Substitution analysis of a minibinder against a VOC domain-containing protein

The target was a VOC domain-containing protein from Micrococcales, possibly one domain of a longer chain, with the sequence: MATQVFVNLPTADLDRSKAFFEGIGWAIQPNFTDENAACILVDENIYLMVLTPTFYATFTDKTIIDPSTHLQVQTAFSRDSREDVDAMLEKVLAAGGAEPRPAQDMGFMYARDFEDPDGNWFSAMWMDPKAAEQGPEAFMAEQEQQASGLGHA

The starting design was an 86-residue minibinder: MAFFWAVDNPNATADERRGQMRRFLRAVREHPDDEALRRGARKYLRRVAAYIRENGPAKAAEFSRDEARALLALVGMEEYAPEIVR

Modelled complex:
């Protein structure tokens, strides 16, 4: 069995959170969802759990953070292309999310951050597959050399 | 895979099981109008009762008597007291 990941995040309004994540294309898993917590399928083996803070507090003596004012984690999801990053952000904004800062475009990588309605922070990102394989420094050096060779054109 | 309650986790310690009941009691006391939380606490207490049945009545002693009784009363499950409160 492949390893799975479950990222647990607080929500002040479970129904609003469920509607948001469904609106961006991720399915609610009903067998692991009730009135205190929802399970969201992001991709094969990748899940979010969103929980009310009062219920989440039954699992720990630590403070459950309020994402509108405190950052627990920024969760990044890879996308297949720059266009897919943009398409995802269109769905995010239409579903009631927010884009907290400008898009990041490094040539070899393109990312747009988003927040769900509670303020939990995410990123949709694309990385050029060659840059991901080589590392960005080697990729950028190769691109500069190719541009230098084409500079006669 | 959702969170497992301590009574449903075979690797949990007695301290973890006791701690979770205390945290449920605190949460229900602090949020008396949270009906979803109260229903969740009732579901949790049914799992506590199942844990005790499956592992032996002596396991009830892992929980504070006062805390278990208070939580049962707050969520309207006093009929469970003979099983859960030792």

The site centred on a helical stretch of the target, Thr54 to Phe59, followed by Thr60 and Asp61 in a loop. It also included a largely hydrophobic strand surface (Phe6, Asn8, Met49, Leu51) and a loop bearing Phe32, Asp34, Glu35 and Asn36. All structures were predicted and all effects computed by comparing them, rather than measured. Each step modified the reference, meaning the best design up to that point.

Step 1 combined p.Phe3Ile, p.Arg23Met and p.Gly40Leu. With these applied, predicted binding was greatly reduced, and the binder could not be placed reliably. Its Arg23 had lain along target Thr58 to Asp61, hydrogen-bonding to the Thr58 backbone and forming a salt bridge with Asp61. Methionine can make neither polar interaction, although the other substitutions may have contributed.

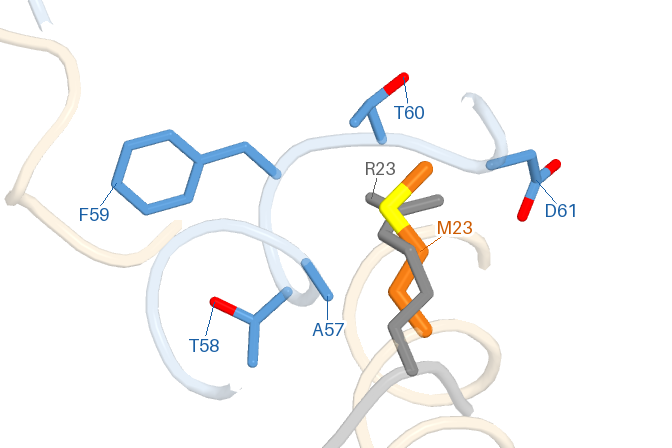
Binder p.Arg23Met beside target Ala57 to Asp61, with the old side chain in gray, the new one in orange and target residues in blue. Dashes in these pictures mark polar contacts in a single prediction; the discussion ignores those that don't recur across predictions.

In step 2, p.Phe24Leu was very harmful to predicted binding and left no dependable pose. Binder Phe24, in helix 1, had rested against target Phe55 and Thr58. Leucine is also hydrophobic, so the loss suggested that the size or flat face of the ring mattered.

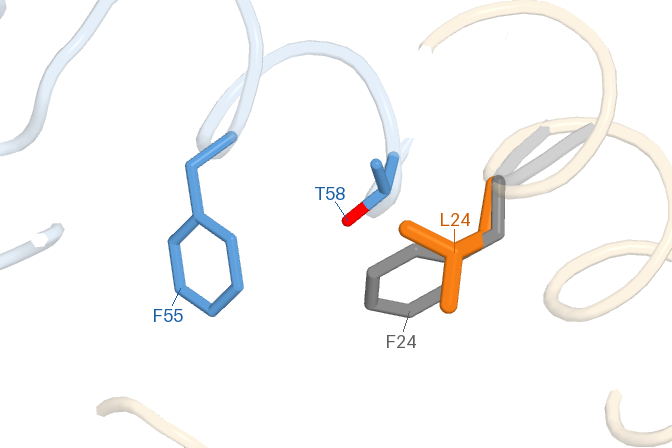
Binder p.Phe24Leu beside target Phe55 and Thr58.

Introduced into the reference in step 3, p.Arg23Trp, p.Asp34Pro and p.Lys43Val produced a large loss in modelled binding, with no credible complex. They removed the binder's salt bridges from Arg23 to target Asp61 and from Lys43 to target Asp34, as well as the hydrogen bond from its own Asp34 to target Thr54. The individual costs could not be separated.

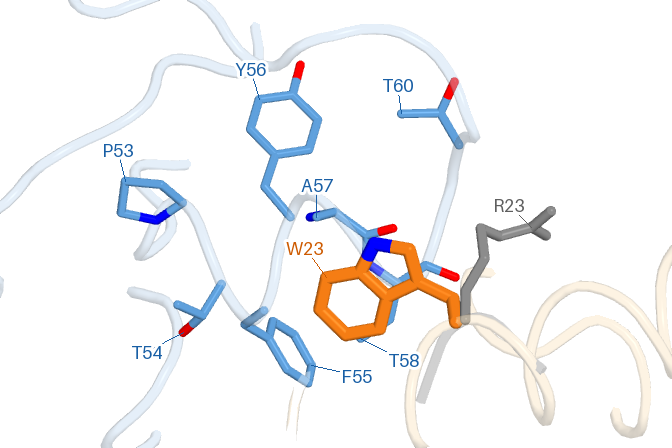
Binder p.Arg23Trp laid onto the earlier pose, near target Thr54, Ala57, Thr58 and Thr60.

The p.Asp34His variant of step 4 showed sharply reduced predicted binding, and its placement was uncertain. This binder loop residue had hydrogen-bonded to target Thr54. A compact carboxylate probably suited the threonine hydroxyl better than a bulkier, mostly neutral imidazole.

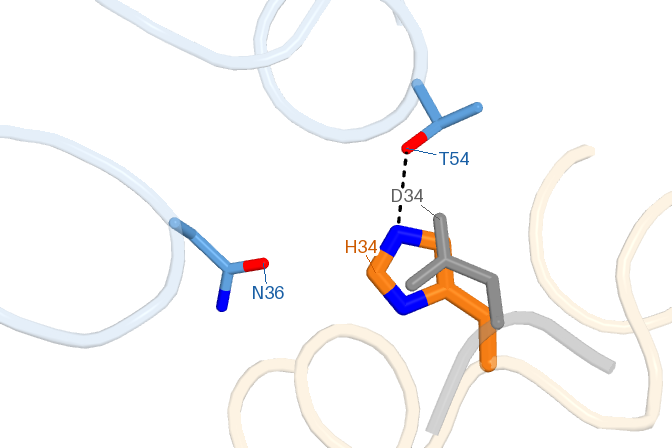
Binder p.Asp34His beside target Asn36 and Thr54.

When the binder underwent p.Ala2Pro, p.Phe3Ile, p.Phe24Tyr and p.Ala27Val in step 5, its complex was predicted to form more readily, and the variant became the reference. In the N-terminal loop, Ala2 had only grazed target Met49, whereas Pro2 sat against target Phe6. Ile3 exchanged target Asn8 for Phe55 while retaining Leu51, Tyr56 and Phe59. In helix 1, Tyr24 kept an aromatic ring on target Thr58 but no longer leaned on Phe55, and Val27 nestled against target Thr54 and Ala57, where alanine had scarcely reached the surface. Better nonpolar fit was a plausible cause, but no single substitution could be credited.

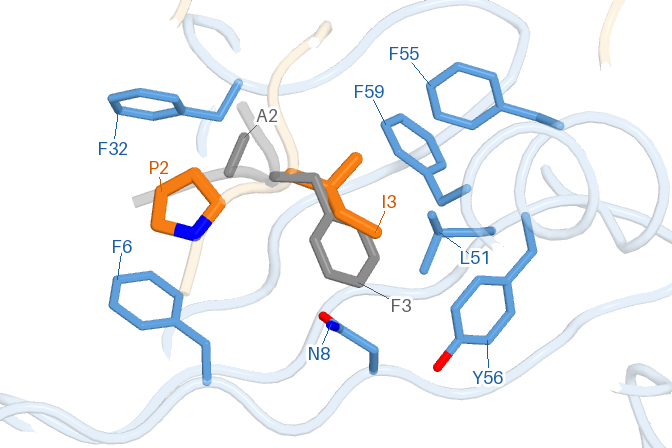
Binder p.Phe3Ile and p.Ala2Pro among target residues including Phe6, Leu51, Phe55 and Phe59.

With p.Ala36Ser applied in step 6, predicted binding was reduced. Binder Ala36, in helix 2, had fitted against target Glu35 and made a backbone hydrogen bond to target Asn36. Serine only brushed both, and binder Val27 lost target Thr54, although binder Lys43 gained a salt bridge with target Glu35. A methyl group apparently seated this helix better, despite the polar surroundings.

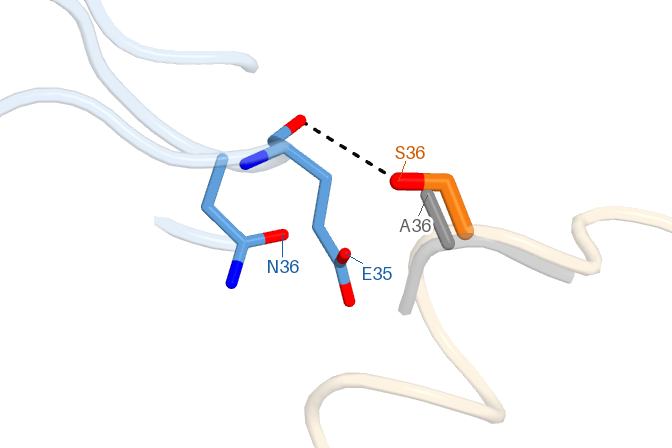
Binder p.Ala36Ser beside target Glu35 and Asn36.

In step 7, p.Ser64Leu was beneficial for predicted binding and was carried forward. Neither residue at this loop position made steady contact with the target, so the effect was presumably indirect. The binder's N-terminus shifted toward the strands, with Met1 meeting target Phe6 and Phe4 meeting target Met49 and Leu51, while binder Ile3, Trp5 and Gln20 left target Phe59.

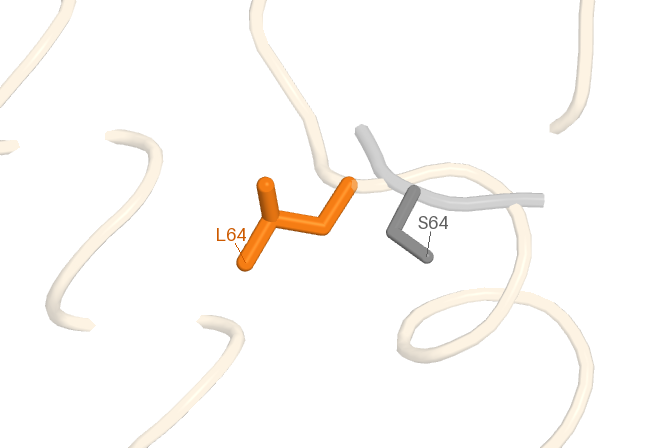
Binder p.Ser64Leu, with no target residue close enough to be drawn.

Introduced together in step 8, p.Phe4Trp, p.Asp34Tyr, p.Ala36Pro and p.Leu37Lys produced a steep drop in computed binding, and no reliable pose emerged. Binder Phe4 had occupied a patch formed by target Met49, Leu51, Phe55 and Phe59, which tryptophan may have overfilled. Proline lacks the amide hydrogen that Ala36 may have donated to target Asn36, and the other two substitutions replaced partners of target Thr54.

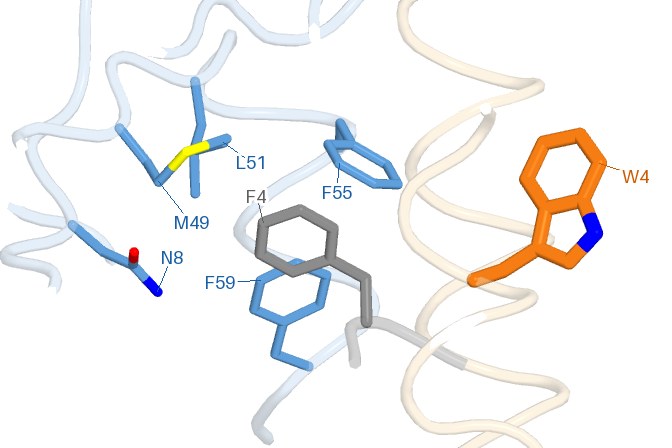
Binder p.Phe4Trp laid onto the earlier pose, near target Met49, Leu51, Phe55 and Phe59.

The step 9 variant, carrying p.Phe4Gln, p.His31Asn and p.Arg65Pro, showed improved predicted binding and became the reference. Gln4 gave up the hydrophobic patch and merely skimmed target Phe59, and binder Met1 left target Phe6. In exchange, binder Pro2 reached target Phe32, and binder Ile3 and Trp5 returned to target Phe59. Loop residue Asn31 touched target Thr54 as histidine had, while position 65, in helix 4, had no steady contact before or after. Removing the phenyl ring may have let its neighbours settle, but that substitution was not tested alone.

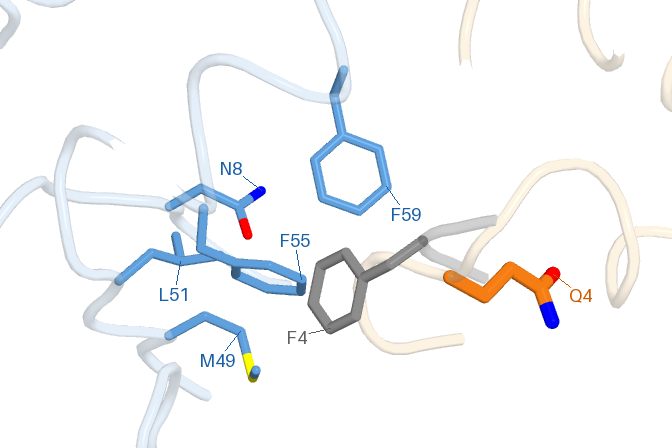
Binder p.Phe4Gln near target Met49, Leu51, Phe55 and Phe59.

When the binder underwent p.Gln20Trp in step 10, the complex was expected to form far less readily. Gln20, in helix 1, had hydrogen-bonded to both the backbone and the side chain of target Thr58. Tryptophan lay against target Thr58 and Phe59 without those bonds, binder Trp5 lost Phe59, and binder Arg23 lost its salt bridge to target Asp61. New hydrogen bonds from binder Arg26 to the target backbone evidently did not compensate.

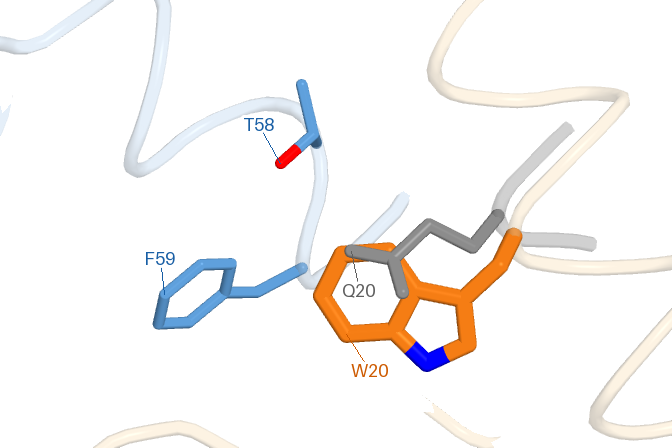
Binder p.Gln20Trp beside target Thr58 and Phe59.

With p.Leu37Phe applied in step 11, modelled binding was much weaker. This helix 2 position still touched target Thr54, but binder Trp5 moved from target Phe59 to Phe55, and binder Gln20 lost both Phe59 and its bond to the target Thr58 backbone. The larger ring seemed to preserve the local contact while displacing the binder elsewhere.

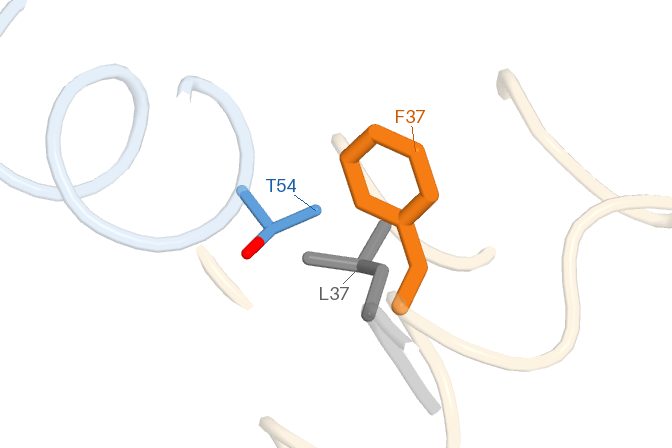
Binder p.Leu37Phe beside target Thr54, with the old binder laid onto the new pose.

In step 12, the combination of p.Gln4Leu, p.Tyr24His and p.Leu37Ser was highly detrimental to predicted binding. Each position kept its target partner (Phe59, marginally, then Thr58 and Thr54), so direct contacts explained little. Elsewhere, binder Gln20 lost target Phe59, binder Asn31 lost target Thr54, and the salt bridge from binder Arg23 broke, perhaps because smaller side chains at 24 and 37 let the helices shift.

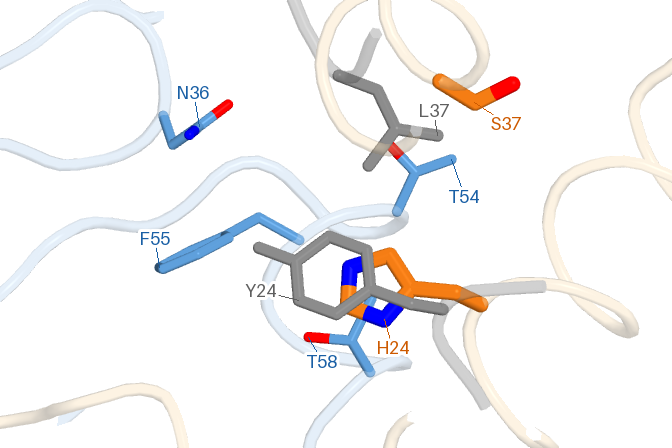
Binder p.Leu37Ser and p.Tyr24His near target Asn36, Thr54, Phe55 and Thr58.

Introduced into the reference in step 13, p.Gln4Trp, p.Asp34Tyr and p.Leu37Gln produced a large loss in expected binding, leaving the binder's position unresolved. A bulky ring replaced a residue at the fringe of target Phe59, and target Thr54 lost both its carboxylate partner and its leucine neighbour. The result agreed with the single substitutions at binder positions 34 and 37.

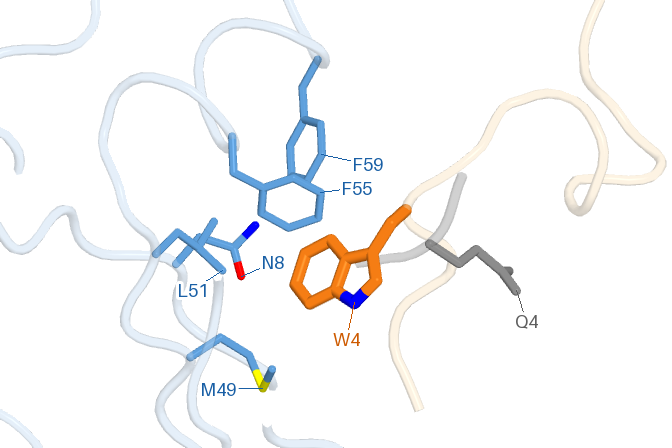
Binder p.Gln4Trp near target Met49, Leu51, Phe55 and Phe59.

The step 14 variant, with p.Arg22Lys, p.Arg23His, p.Ala36Tyr and p.Leu37Thr, showed greatly reduced predicted binding and no trustworthy pose. Both binder arginines had formed salt bridges with target Asp61. Lysine retains the charge, but histidine is shorter and mostly neutral. Tyrosine may also have crowded target Glu35, and threonine offered less nonpolar surface to target Thr54.

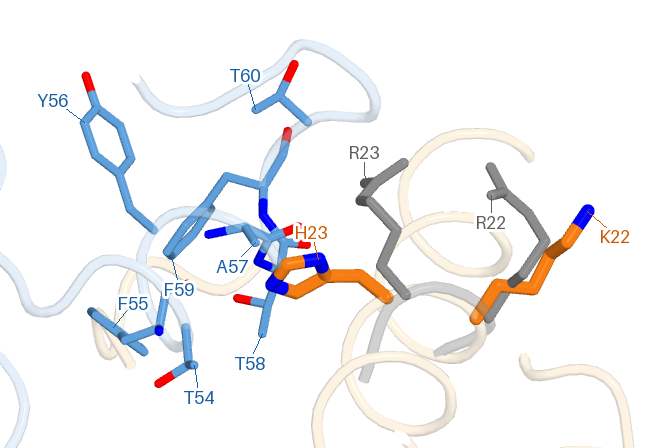
Binder p.Arg23His and p.Arg22Lys laid onto the earlier pose, beside target Thr54 to Thr60.

When the binder underwent p.Pro2Ser, p.Trp5Phe, p.Gln20Ser and p.Tyr24Phe in step 15, its complex was predicted to form much less readily. Pro2 had touched target Phe6, Phe32 and Met49, and Gln20 had bonded to target Thr58, but neither serine held a steady contact. Phe5 met target Phe55 instead of Phe59, and Phe24 touched target Phe55 as well as Thr58. The serines were plausible causes, though neither was isolated.

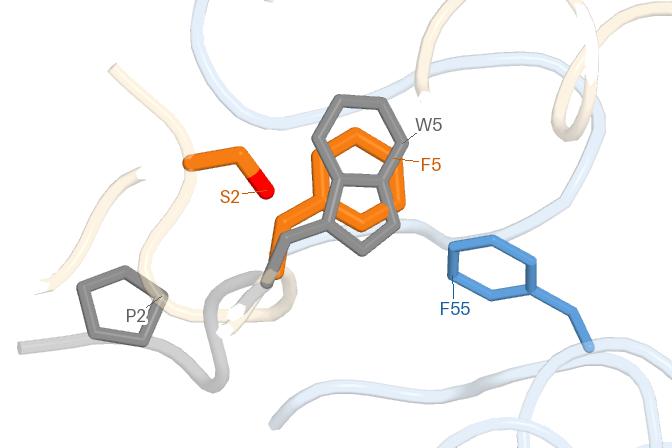
Binder p.Pro2Ser and p.Trp5Phe with target Phe55, the old binder laid onto the new pose.

With p.Gln20Ser, p.Val27Phe, p.Asn31Thr and p.Ala36Arg applied in step 16, computed binding fell steeply, and no convincing arrangement was found. Serine was probably too short to reach target Thr58, and Thr31 put a branched side chain beside target Thr54. Phenylalanine and arginine added bulk where small residues had fitted against the target's helix and its Glu35 loop, respectively.

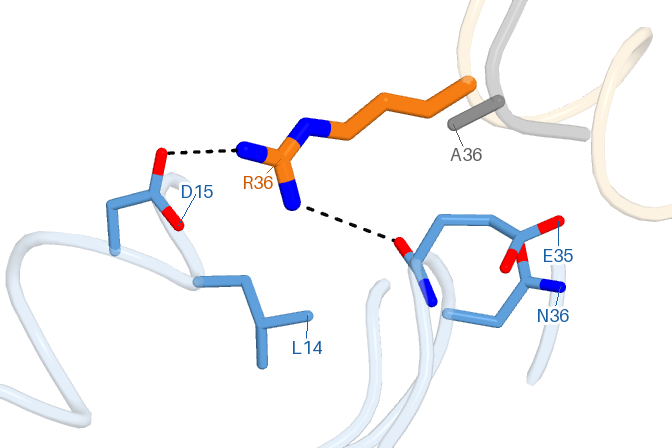
Binder p.Ala36Arg near target Leu14, Asp15, Glu35 and Asn36.

In step 17, p.Ile3Met was very damaging to predicted binding. Ile3 had rested on target Phe59, whereas methionine found no steady partner. Binder Trp5 and Gln20 also lost Phe59, and binder Pro2 lost target Phe32, although binder Gln4 gained target Phe55. The branched isoleucine may have organised the N-terminal loop in a way that flexible methionine could not.

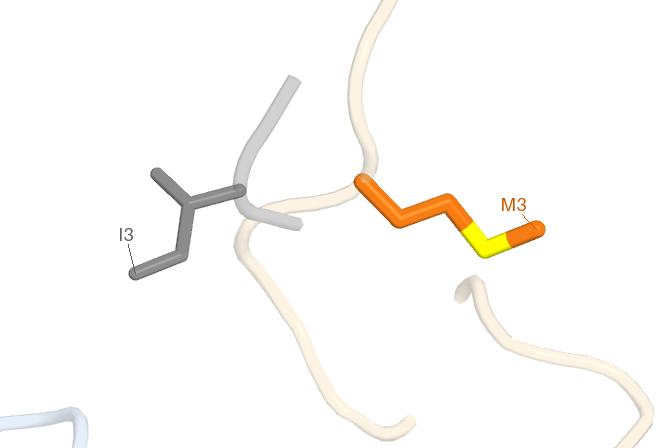
Binder p.Ile3Met, with the old binder laid onto the new pose and no target residue close enough to be drawn.

The best design overall came from step 9 and was predicted to bind far better than the start. It carried p.Ala2Pro, p.Phe3Ile, p.Phe4Gln, p.Phe24Tyr, p.Ala27Val, p.His31Asn, p.Ser64Leu and p.Arg65Pro, giving the sequence: MPIQWAVDNPNATADERRGQMRRYLRVVRENPDDEALRRGARKYLRRVAAYIRENGPAKAAEFLPDEARALLALVGMEEYAPEIVR

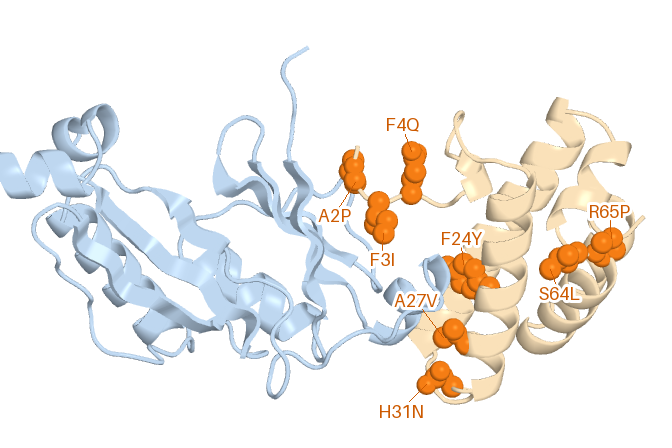
The final complex, with the target in pale blue, the binder in pale orange and side chains that differ from the start as orange spheres.

For this target, the predictions favored a nonpolar N-terminal loop, with binder Pro2 on target Phe6, Phe32 and Met49, and binder Ile3 and Trp5 on target Phe59. In helix 1, they favored a hydrogen-bonding glutamine at 20 and a six-membered aromatic ring at 24 against target Thr58, arginines at 22, 23 and 26 toward target Asp61, and a compact valine at 27. Target Thr54 was best served by aspartate at binder position 34 and leucine at 37, and target Glu35 by alanine at 36, alongside a salt bridge from the unvaried binder Arg39. Leucine at 64 appeared to help from outside the interface.

Single substitutions gave the clearest evidence of what to avoid: the predictions disfavored methionine at binder position 3, tryptophan at 20, leucine at 24, histidine at 34, serine at 36 and phenylalanine at 37. Every variant lacking Arg23 also fared poorly, though always alongside other changes. In general, side chains that preserved the hydrogen bonds and close fit around the target helix were favored over those that simply added bulk.